# Designing an antibody Fv against a Ruminiclostridium DUF2634 domain-containing protein

Target, the DUF2634 domain-containing protein: MEIEDFVLDDHYYETEAEGVLVKIHKDSMNQNTVAYANKILDLYFYKKPEIIEYILNYCVLDFYEGNYNRDEILERLKEADIEIVNDRWGCLSWKKHDLDEHIIQVEFNDEMQLSYVSIES

Starting Fv, with heavy (H:) and light (L:) chains each numbered sequentially: VH: EVQLVESGGGLVKPGGSLKLSCAASGFKYKFSQESWVRQSPEKRLEWVATIIGRNSDTYYPDSVKGRFTISRDNAKNTLYLQMSSLRSDDTAIYYCTRSLQIKKRKMYWGQGTILTVSS VL: DIVVTQSPKFMSTSAGDRVSITCKARQDIGPGMNWYQQKPGQSPKLLIYRASNRYTGVPDRFTGSGSGTDFTLTISSVQSEDVADYFCQQFTIQSQTFGAGTKLELK

The two are predicted to dock like this:
């Protein structure tokens, strides 16, 4: 992704790359955050099985217990959106999944070091 | 009503062992981030163990690694801290904590249980 | 283990004053800093999580700021009920580190 590929929409500069929506906070947009976004996009696809196991392990399986099992969650989850806050951290968001109306998020820093998982309305 | 209640503290000699318990009630979700945090007589706070997720992943600082074991019984909604090879500098109030983020951050602390390690 | 340095250790102030407490992490932790208040005989109470979010029921005179390595808790107008110990905490799933604490007193 190049800086010119991003289009401002409200608070974010946005583009789509490899079927993934990538958003950079407008106040942080520069060449360094674009470079970080490219690194995170590559790491997302490389680490995707680990990322999915991480979110299932911490709250997603517990939250959907009684409604969906593991295989049903995996089938319905779809791709994450990538949100870059600055050149050091951001989050992954599953908004367009086929589970329910909630948003599943996980924070990351550095080279996709995963942190807190949340389920939002 | 959400509540965390620690128990099992007491007086132990150096080199001894003790198991702490933390009974949880009123929680909707089972697999939050659960931790033990201790506070020394000098009021220093130190994290000593975490158990998290359905896989029961565990983490420890170097100061207690190999001596302390965190575990839980999900059927009883109870968290444990097994402590061995106790030293005088393990003397503290031991708190259990629970954290999760569903809608907003939820953070809970118990009232603490006192461990004294002394000759 | 991430080293966190909290300052000052002691603070004596007058009611209505603006005060600030700082914590520095040795490495970039993003927004991963919490702030706690502790009164005698009580467990710590969460004030601020993720650097700047007020926990439920916390008065808006308490403000957290910073990201990365440098973090600040500010009390915009100190009240008598704010006399307590204050701790920062680097808080991740893999590790947690508390600052040494700050004792806030009124003159």
């Amino acid at each position: 992704m190049e800086i010119e590929d991003f289009v401002l929409d409200d608070h974010y500069y946005e583009t789509e790359a490899e079927g993934v929506l990538v958003k950079i906070h407008k106040d942080s947009m520069n060449q360094n955050t674009v470079a970080y976004a490219n690194k995170i996009l590559d790491l997302y696809f490389y680490k995707k099985p680990e990322i999915i196991e991480y979110i299932l392990n911490y709250c997603v399986l517990d939250f959907y217990e009684g409604n969906y099992n593991r295989d049903e969650i995996l089938e319905r989850l779809k791709e994450a959106d990538i949100e870059i806050v600055n050149d050091r951290w951001g989050c992954l968001s599953w908004k367009k999944h086929d589970l329910d109306e909630h948003i599943i998020q996980v924070e990351f820093n550095d080279e996709m070091q995963l942190s807190y998982v949340s389920i939002e309305s | 009503e959400v509540q965390l209640v620690e128990s099992g503290g007491g007086l132990v000699k150096p080199g001894g062992s003790l198991k702490l318990s933390c009974a949880a009630s009123g929680f909707k979700y089972k697999f939050s981030q659960e931790s033990w945090v201790r506070q020394s007589p000098e009021k220093r706070l130190e994290w000593v163990a975490t158990i998290i997720g359905r896989n029961s992943d565990t983490y420890y600082p170097d100061s207690v690694k190999g001596r302390f074991t965190i575990s839980r019984d999900n059927a009883k909604n109870t968290l444990y801290l097994q402590m061995s090879s106790l030293r005088s500098d393990d003397t503290a109030i031991y708190y259990c904590t629970r954290s999760l983020q569903i809608k907003k951050r939820k953070m809970y602390w118990g009232q603490g249980t006192i461990l004294t390690v002394s000759s | 283990d991430i080293v966190v340095t909290q300052s000052p250790k002691f603070m004596s102030t007058s009611a209505g004053d603006r005060v600030s407490i700082t914590c520095k992490a040795r490495q970039d932790i993003g927004p991963g800093m919490n702030w706690y208040q502790q009164k005698p005989g009580q467990s710590p109470k969460l004030l601020i999580y993720r650097a700047s979010n007020r926990y439920t029921g916390v008065p808006d005179r308490f403000t957290g700021s910073g990201s990365g390595t440098d973090f600040t808790l500010t009390i915009s107008s100190v009240q008598s009920e704010d006399v307590a110990d204050y701790f920062c905490q680097q808080f991740t799933i893999q590790s947690q580190t508390f600052g040494a604490g700050t004792k806030l007193e009124l003159k």

All structures here are computed, and every verdict on binding is a prediction drawn from a modeled interface rather than a measurement.

## The heavy-chain loops and their light-chain neighbors

Problem: Is the Fv predicted to bind the target better with H:Ser99Arg?

Solution: No, worse. H:Ser99, in CDR-H3, has no lasting contact with the target. With arginine, the complex cannot be modeled reliably, perhaps because the long, charged side chain lacks room. The starting design remains the current lead.

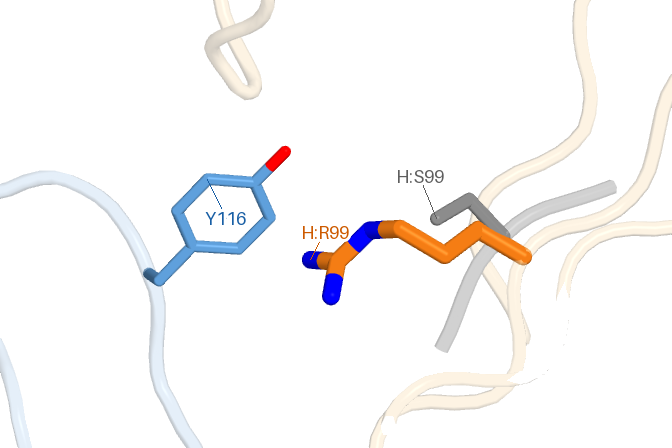
H:Ser99Arg near target Tyr116, with the old side chain gray, the new one orange and target residues blue. Here and below, any dashes link polar atoms that lie close in one sampled model; the text goes by what most predictions agree on, which may be fewer bonds.

Problem: Would H:Ile52Phe + L:Ile93Lys be expected to disrupt binding?

Solution: Yes, predicted binding is disrupted. H:Ile52 in CDR-H2 and L:Ile93 in CDR-L3 both rest against target Tyr58, and L:Ile93 also meets Ser115. The candidate has no dependable binding geometry. Either a bulky ring or a new charge could upset this packing, and the pair is dropped.

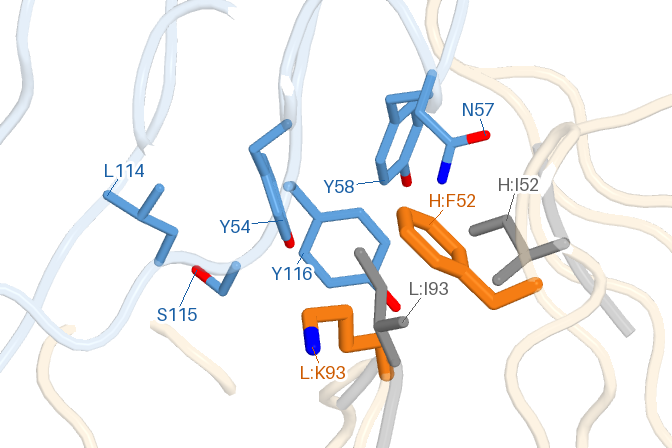
H:Ile52Phe + L:Ile93Lys with target Tyr54, Tyr58 and Ser115.

Problem: Is predicted binding impaired by H:Arg54Lys?

Solution: No, it is preserved. In CDR-H2, H:Arg54 hydrogen-bonds through its backbone to target Asn57 and leans on Leu61. Lysine keeps the backbone bonding but loses Leu61, while H:Tyr59 gains a hydrogen bond to target Tyr58. The main chain seems to matter more than which basic side chain it carries. The current lead keeps arginine.

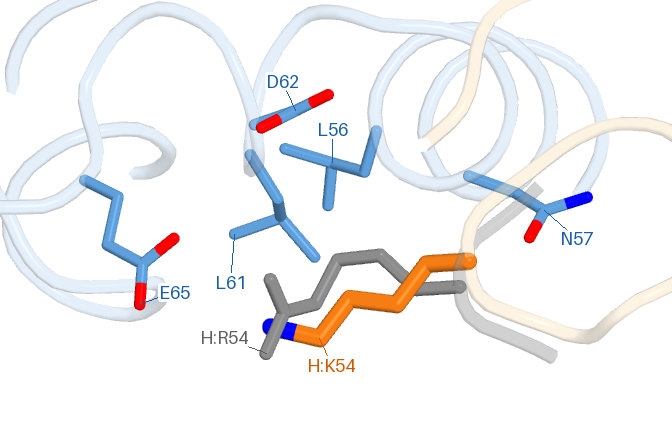
H:Arg54Lys with target Asn57, Leu61 and Asp62.

Problem: Is H:Phe31Glu harmful or helpful to the modeled complex?

Solution: Harmful. H:Phe31, in CDR-H1, lies against target Asp62 and makes a backbone hydrogen bond to it. Glutamate leaves the Fv's placement uncertain, plausibly because it removes the ring and sets one negative charge beside another. Phenylalanine stays.

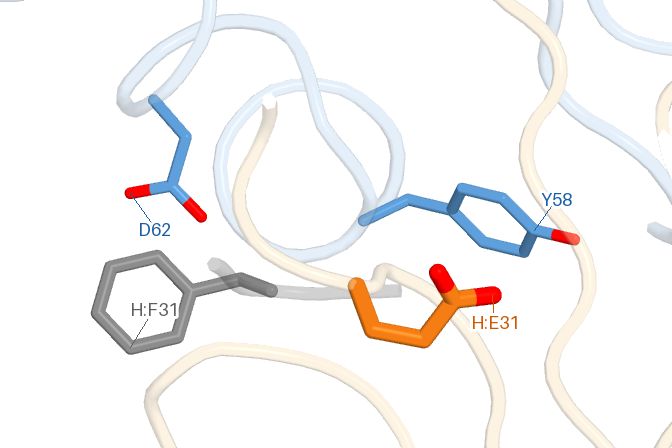
H:Phe31Glu with target Tyr58 and Asp62.

Problem: Does the Fv bind better in the prediction with H:Arg105Ser + L:Gly30Lys?

Solution: No, worse. H:Arg105 in CDR-H3 lies against target Tyr116, while L:Gly30 in CDR-L1 only grazes Trp89. No trustworthy complex emerges. Serine may be too short to reach the tyrosine, or lysine may crowd the tryptophan. Neither mutation is kept.

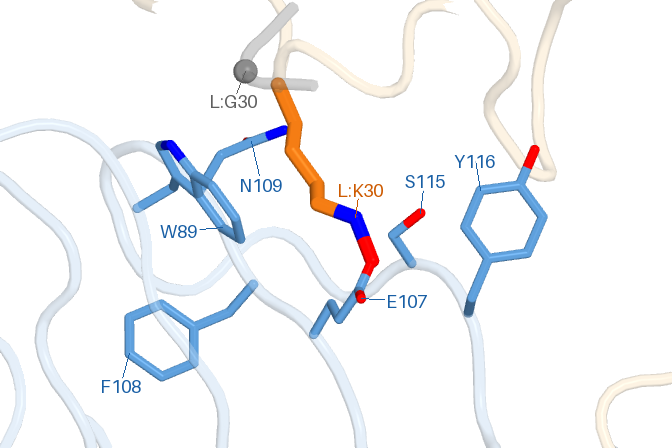
L:Gly30Lys with target Trp89, Glu107 and Tyr116.

Problem: Would H:Arg54Pro + H:Lys103Asn disrupt the modeled binding?

Solution: Yes, it is disrupted. Both original residues bond backbone to backbone with the target, H:Arg54 with Asn57 and H:Lys103, in CDR-H3, with Ile119. The candidate's geometry is unreliable. Unlike the tolerated lysine at H:54, proline restricts the main chain and lacks an amide hydrogen, but the asparagine could also be responsible. Both are discarded.

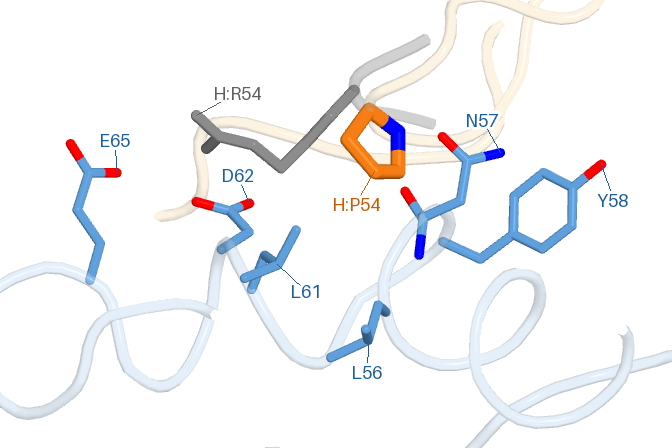
H:Arg54Pro, laid onto the earlier design's pose, with target Asn57, Tyr58 and Leu61.

Problem: Is binding expected to be impaired by H:Gly53Gln + H:Asn55Ser?

Solution: Yes, impaired. In CDR-H2, H:Gly53 brushes target Asn57 and Tyr58, while H:Asn55 nestles against Asn57 and hydrogen-bonds to it. The mutant cannot be placed with confidence. Glutamine may crowd the target helix, or the shorter serine may fall short of Asn57. The current lead is unchanged.

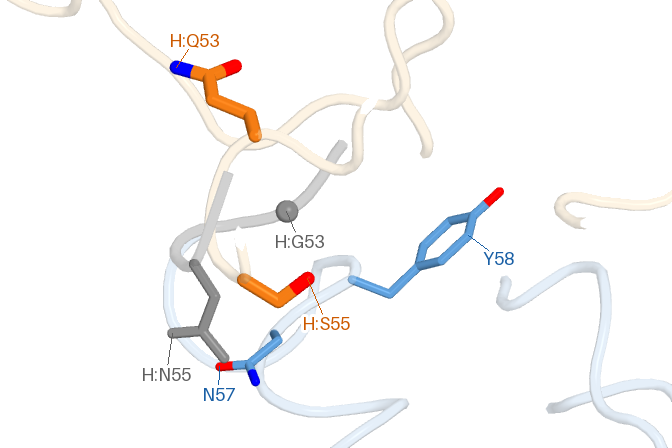
H:Gly53Gln + H:Asn55Ser with target Asn57 and Tyr58.

## The target's aromatic surface

Problem: Is L:Gly32His + L:Ile93Trp predicted to harm or help the complex?

Solution: It is predicted to help. L:Gly32, in CDR-L1, has no stable target contact, whereas histidine hydrogen-bonds to target Glu107 and lies against Tyr116. At L:93, isoleucine meets target Tyr58 and Ser115, while tryptophan spans Tyr58, Tyr116 and Val117. Rings probably suit this tyrosine-rich surface, though neither mutation can be credited alone. The candidate becomes the current lead.

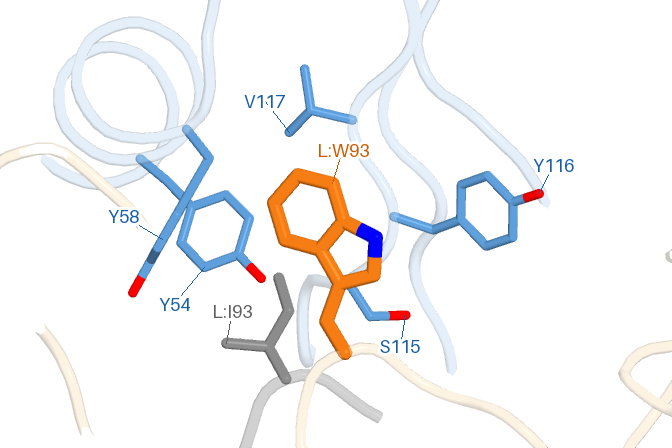
L:Ile93Trp with target Tyr58, Tyr116 and Val117.

Problem: Is the Fv expected to bind better with H:Ser32Gly + H:Ile52Asp?

Solution: Yes, better. H:Ser32 in CDR-H1 makes no regular contact, but glycine bonds backbone to backbone with target Tyr58. H:Asp52 retains isoleucine's contact with Tyr58 and adds a hydrogen bond to target Tyr54.

The Fv also shifts. L:His32 and L:Trp93 now reach target Trp89, and L:Trp93 gains Phe108 while leaving Tyr58. H:Arg54 loses target Leu61, and H:Asp57 loses its hydrogen bond to Tyr58. The benefit may come from the new bonds, the new seating or both. The pair joins the current lead.

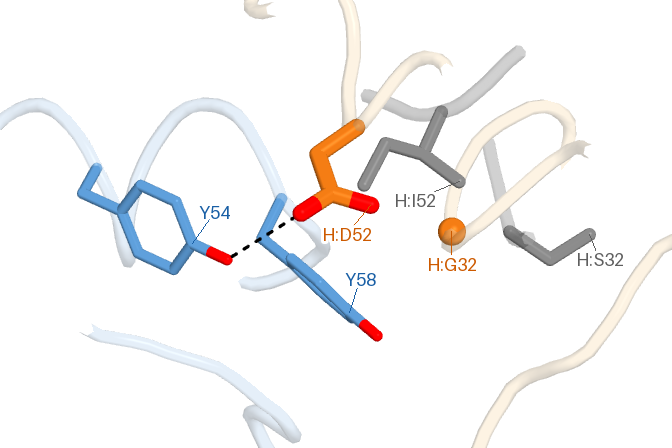
H:Ser32Gly + H:Ile52Asp with target Tyr54 and Tyr58.

## CDR-H1 and CDR-H2 along the target helix, and contacts beyond it

Problem: Would H:Tyr29Met be predicted to disrupt binding?

Solution: Yes, predicted binding is severely disrupted. H:Tyr29, in CDR-H1, rests on target Asp62 and Phe63. With methionine, the model finds no convincing arrangement. A flexible chain is probably a poor substitute for a flat ring beside Phe63. Tyrosine stays.

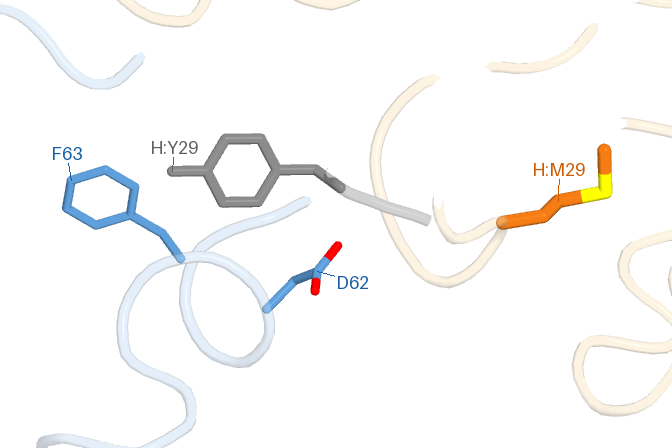
H:Tyr29Met, laid onto the earlier design's pose, with target Asp62 and Phe63.

Problem: Is computed binding impaired by H:Asp52Thr + L:Gly30Pro?

Solution: Yes, impaired. Threonine loses aspartate's hydrogen bond to target Tyr54 and only skims Tyr58. Proline firms up glycine's faint contact with target Trp89, and H:Arg54 regains Leu61. However, L:His32 loses target Trp89, and L:Phe91 loses its backbone hydrogen bond to Tyr116. The losses apparently outweigh the gains, and neither mutation is carried forward.

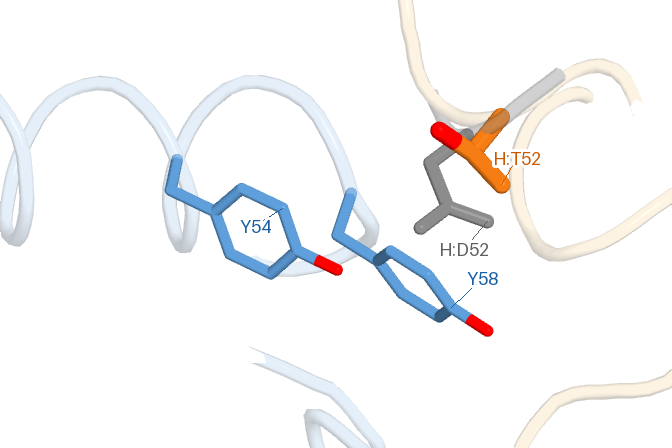
H:Asp52Thr with target Tyr54 and Tyr58.

Problem: Is H:Asn55Ser + L:Arg50Tyr harmful or helpful in the prediction?

Solution: Very harmful. Serine gives up H:Asn55's contact with target Asn57. In CDR-L2, tyrosine still touches and hydrogen-bonds to target Glu107, but it cannot reproduce arginine's salt bridge. L:His32 also loses target Tyr116, and H:Phe31 gains Tyr58 but loses its backbone bond to Asp62. The lost charge pairing is a plausible cause, although H:Asn55Ser also appeared in an earlier unfavorable pair. The current lead stands.

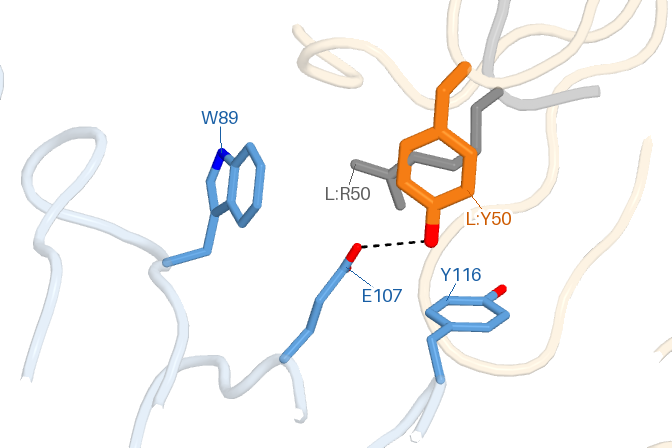
L:Arg50Tyr with target Trp89, Glu107 and Tyr116.

Problem: Is the Fv predicted to bind better with H:Phe31Tyr?

Solution: Yes, better. Like phenylalanine, tyrosine lies against target Asp62 and makes a backbone hydrogen bond to it, so the contacts do not explain the gain. Together with the glutamate result, this suggests that the position prefers an uncharged ring. The candidate becomes the current lead.

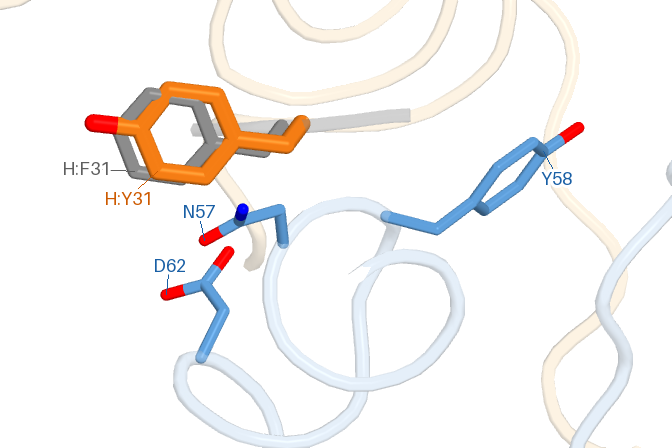
H:Phe31Tyr with target Asn57, Tyr58 and Asp62.

Problem: Would H:Ser56Gly + H:Ser99Arg be expected to disrupt binding?

Solution: Yes, predicted binding suffers greatly. H:Ser56 in CDR-H2 lightly touches target Asn57, and H:Ser99 has no persistent contact. The candidate yields no reliable complex. H:Ser99Arg was unfavorable alone and is the likelier cause, though glycine might also loosen CDR-H2. Both are rejected.

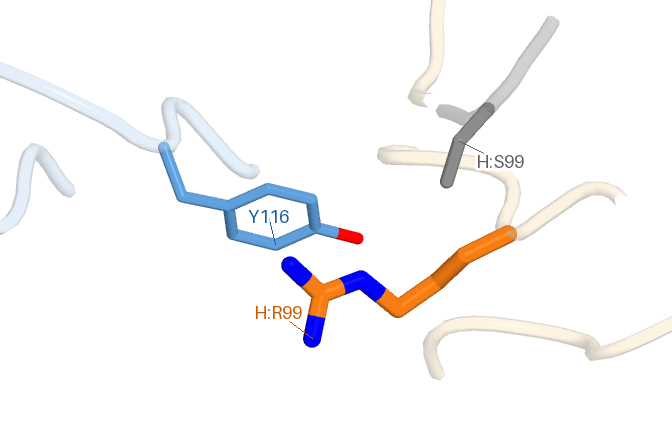
H:Ser99Arg near target Tyr116.

## The whole interface

The best design carries H:Phe31Tyr + H:Ser32Gly + H:Ile52Asp + L:Gly32His + L:Ile93Trp. It is predicted to bind far better than the starting Fv, and its interface is modeled with confidence.

Final sequence: VH: EVQLVESGGGLVKPGGSLKLSCAASGFKYKYGQESWVRQSPEKRLEWVATIDGRNSDTYYPDSVKGRFTISRDNAKNTLYLQMSSLRSDDTAIYYCTRSLQIKKRKMYWGQGTILTVSS VL: DIVVTQSPKFMSTSAGDRVSITCKARQDIGPHMNWYQQKPGQSPKLLIYRASNRYTGVPDRFTGSGSGTDFTLTISSVQSEDVADYFCQQFTWQSQTFGAGTKLELK

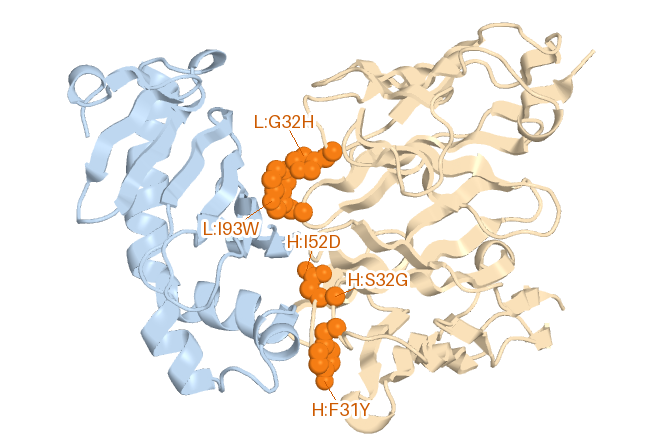
The whole final complex, with the target pale blue, the binder pale orange and side chains that differ from the start as orange spheres.

Along the target's helical face, the predictions favor rings at H:29, against Asp62 and Phe63, and at H:31, against Asp62. They also favor glycine at H:32 paired with aspartate at H:52, which hydrogen-bonds to target Tyr54 and contacts Tyr58. H:54 accepts arginine or lysine, both keeping the backbone bond to target Asn57.

CDR-H3 meets a target strand, with H:Gln101 and H:Lys103 bonding through their backbones to Ile119 and H:Ile102 supplying hydrophobic contact with Phe63 and Ile119.

In the light chain, the predictions favor histidine at L:32 together with tryptophan at L:93. Both finally lie against target Trp89, with the histidine bonding to Glu107 and the tryptophan also covering Phe108, Asn109 and Ser115. L:Phe91 rests on target Tyr116. Complementary charges are retained, with L:Asp28 facing target Arg88 and L:Arg50 facing Glu107.

The predictions argue most directly against methionine at H:29, glutamate at H:31 and arginine at H:99. From paired mutations alone, they also suggest caution about proline at H:54, shortening H:Asn55, replacing L:Gly30 and removing the positive charge at L:50.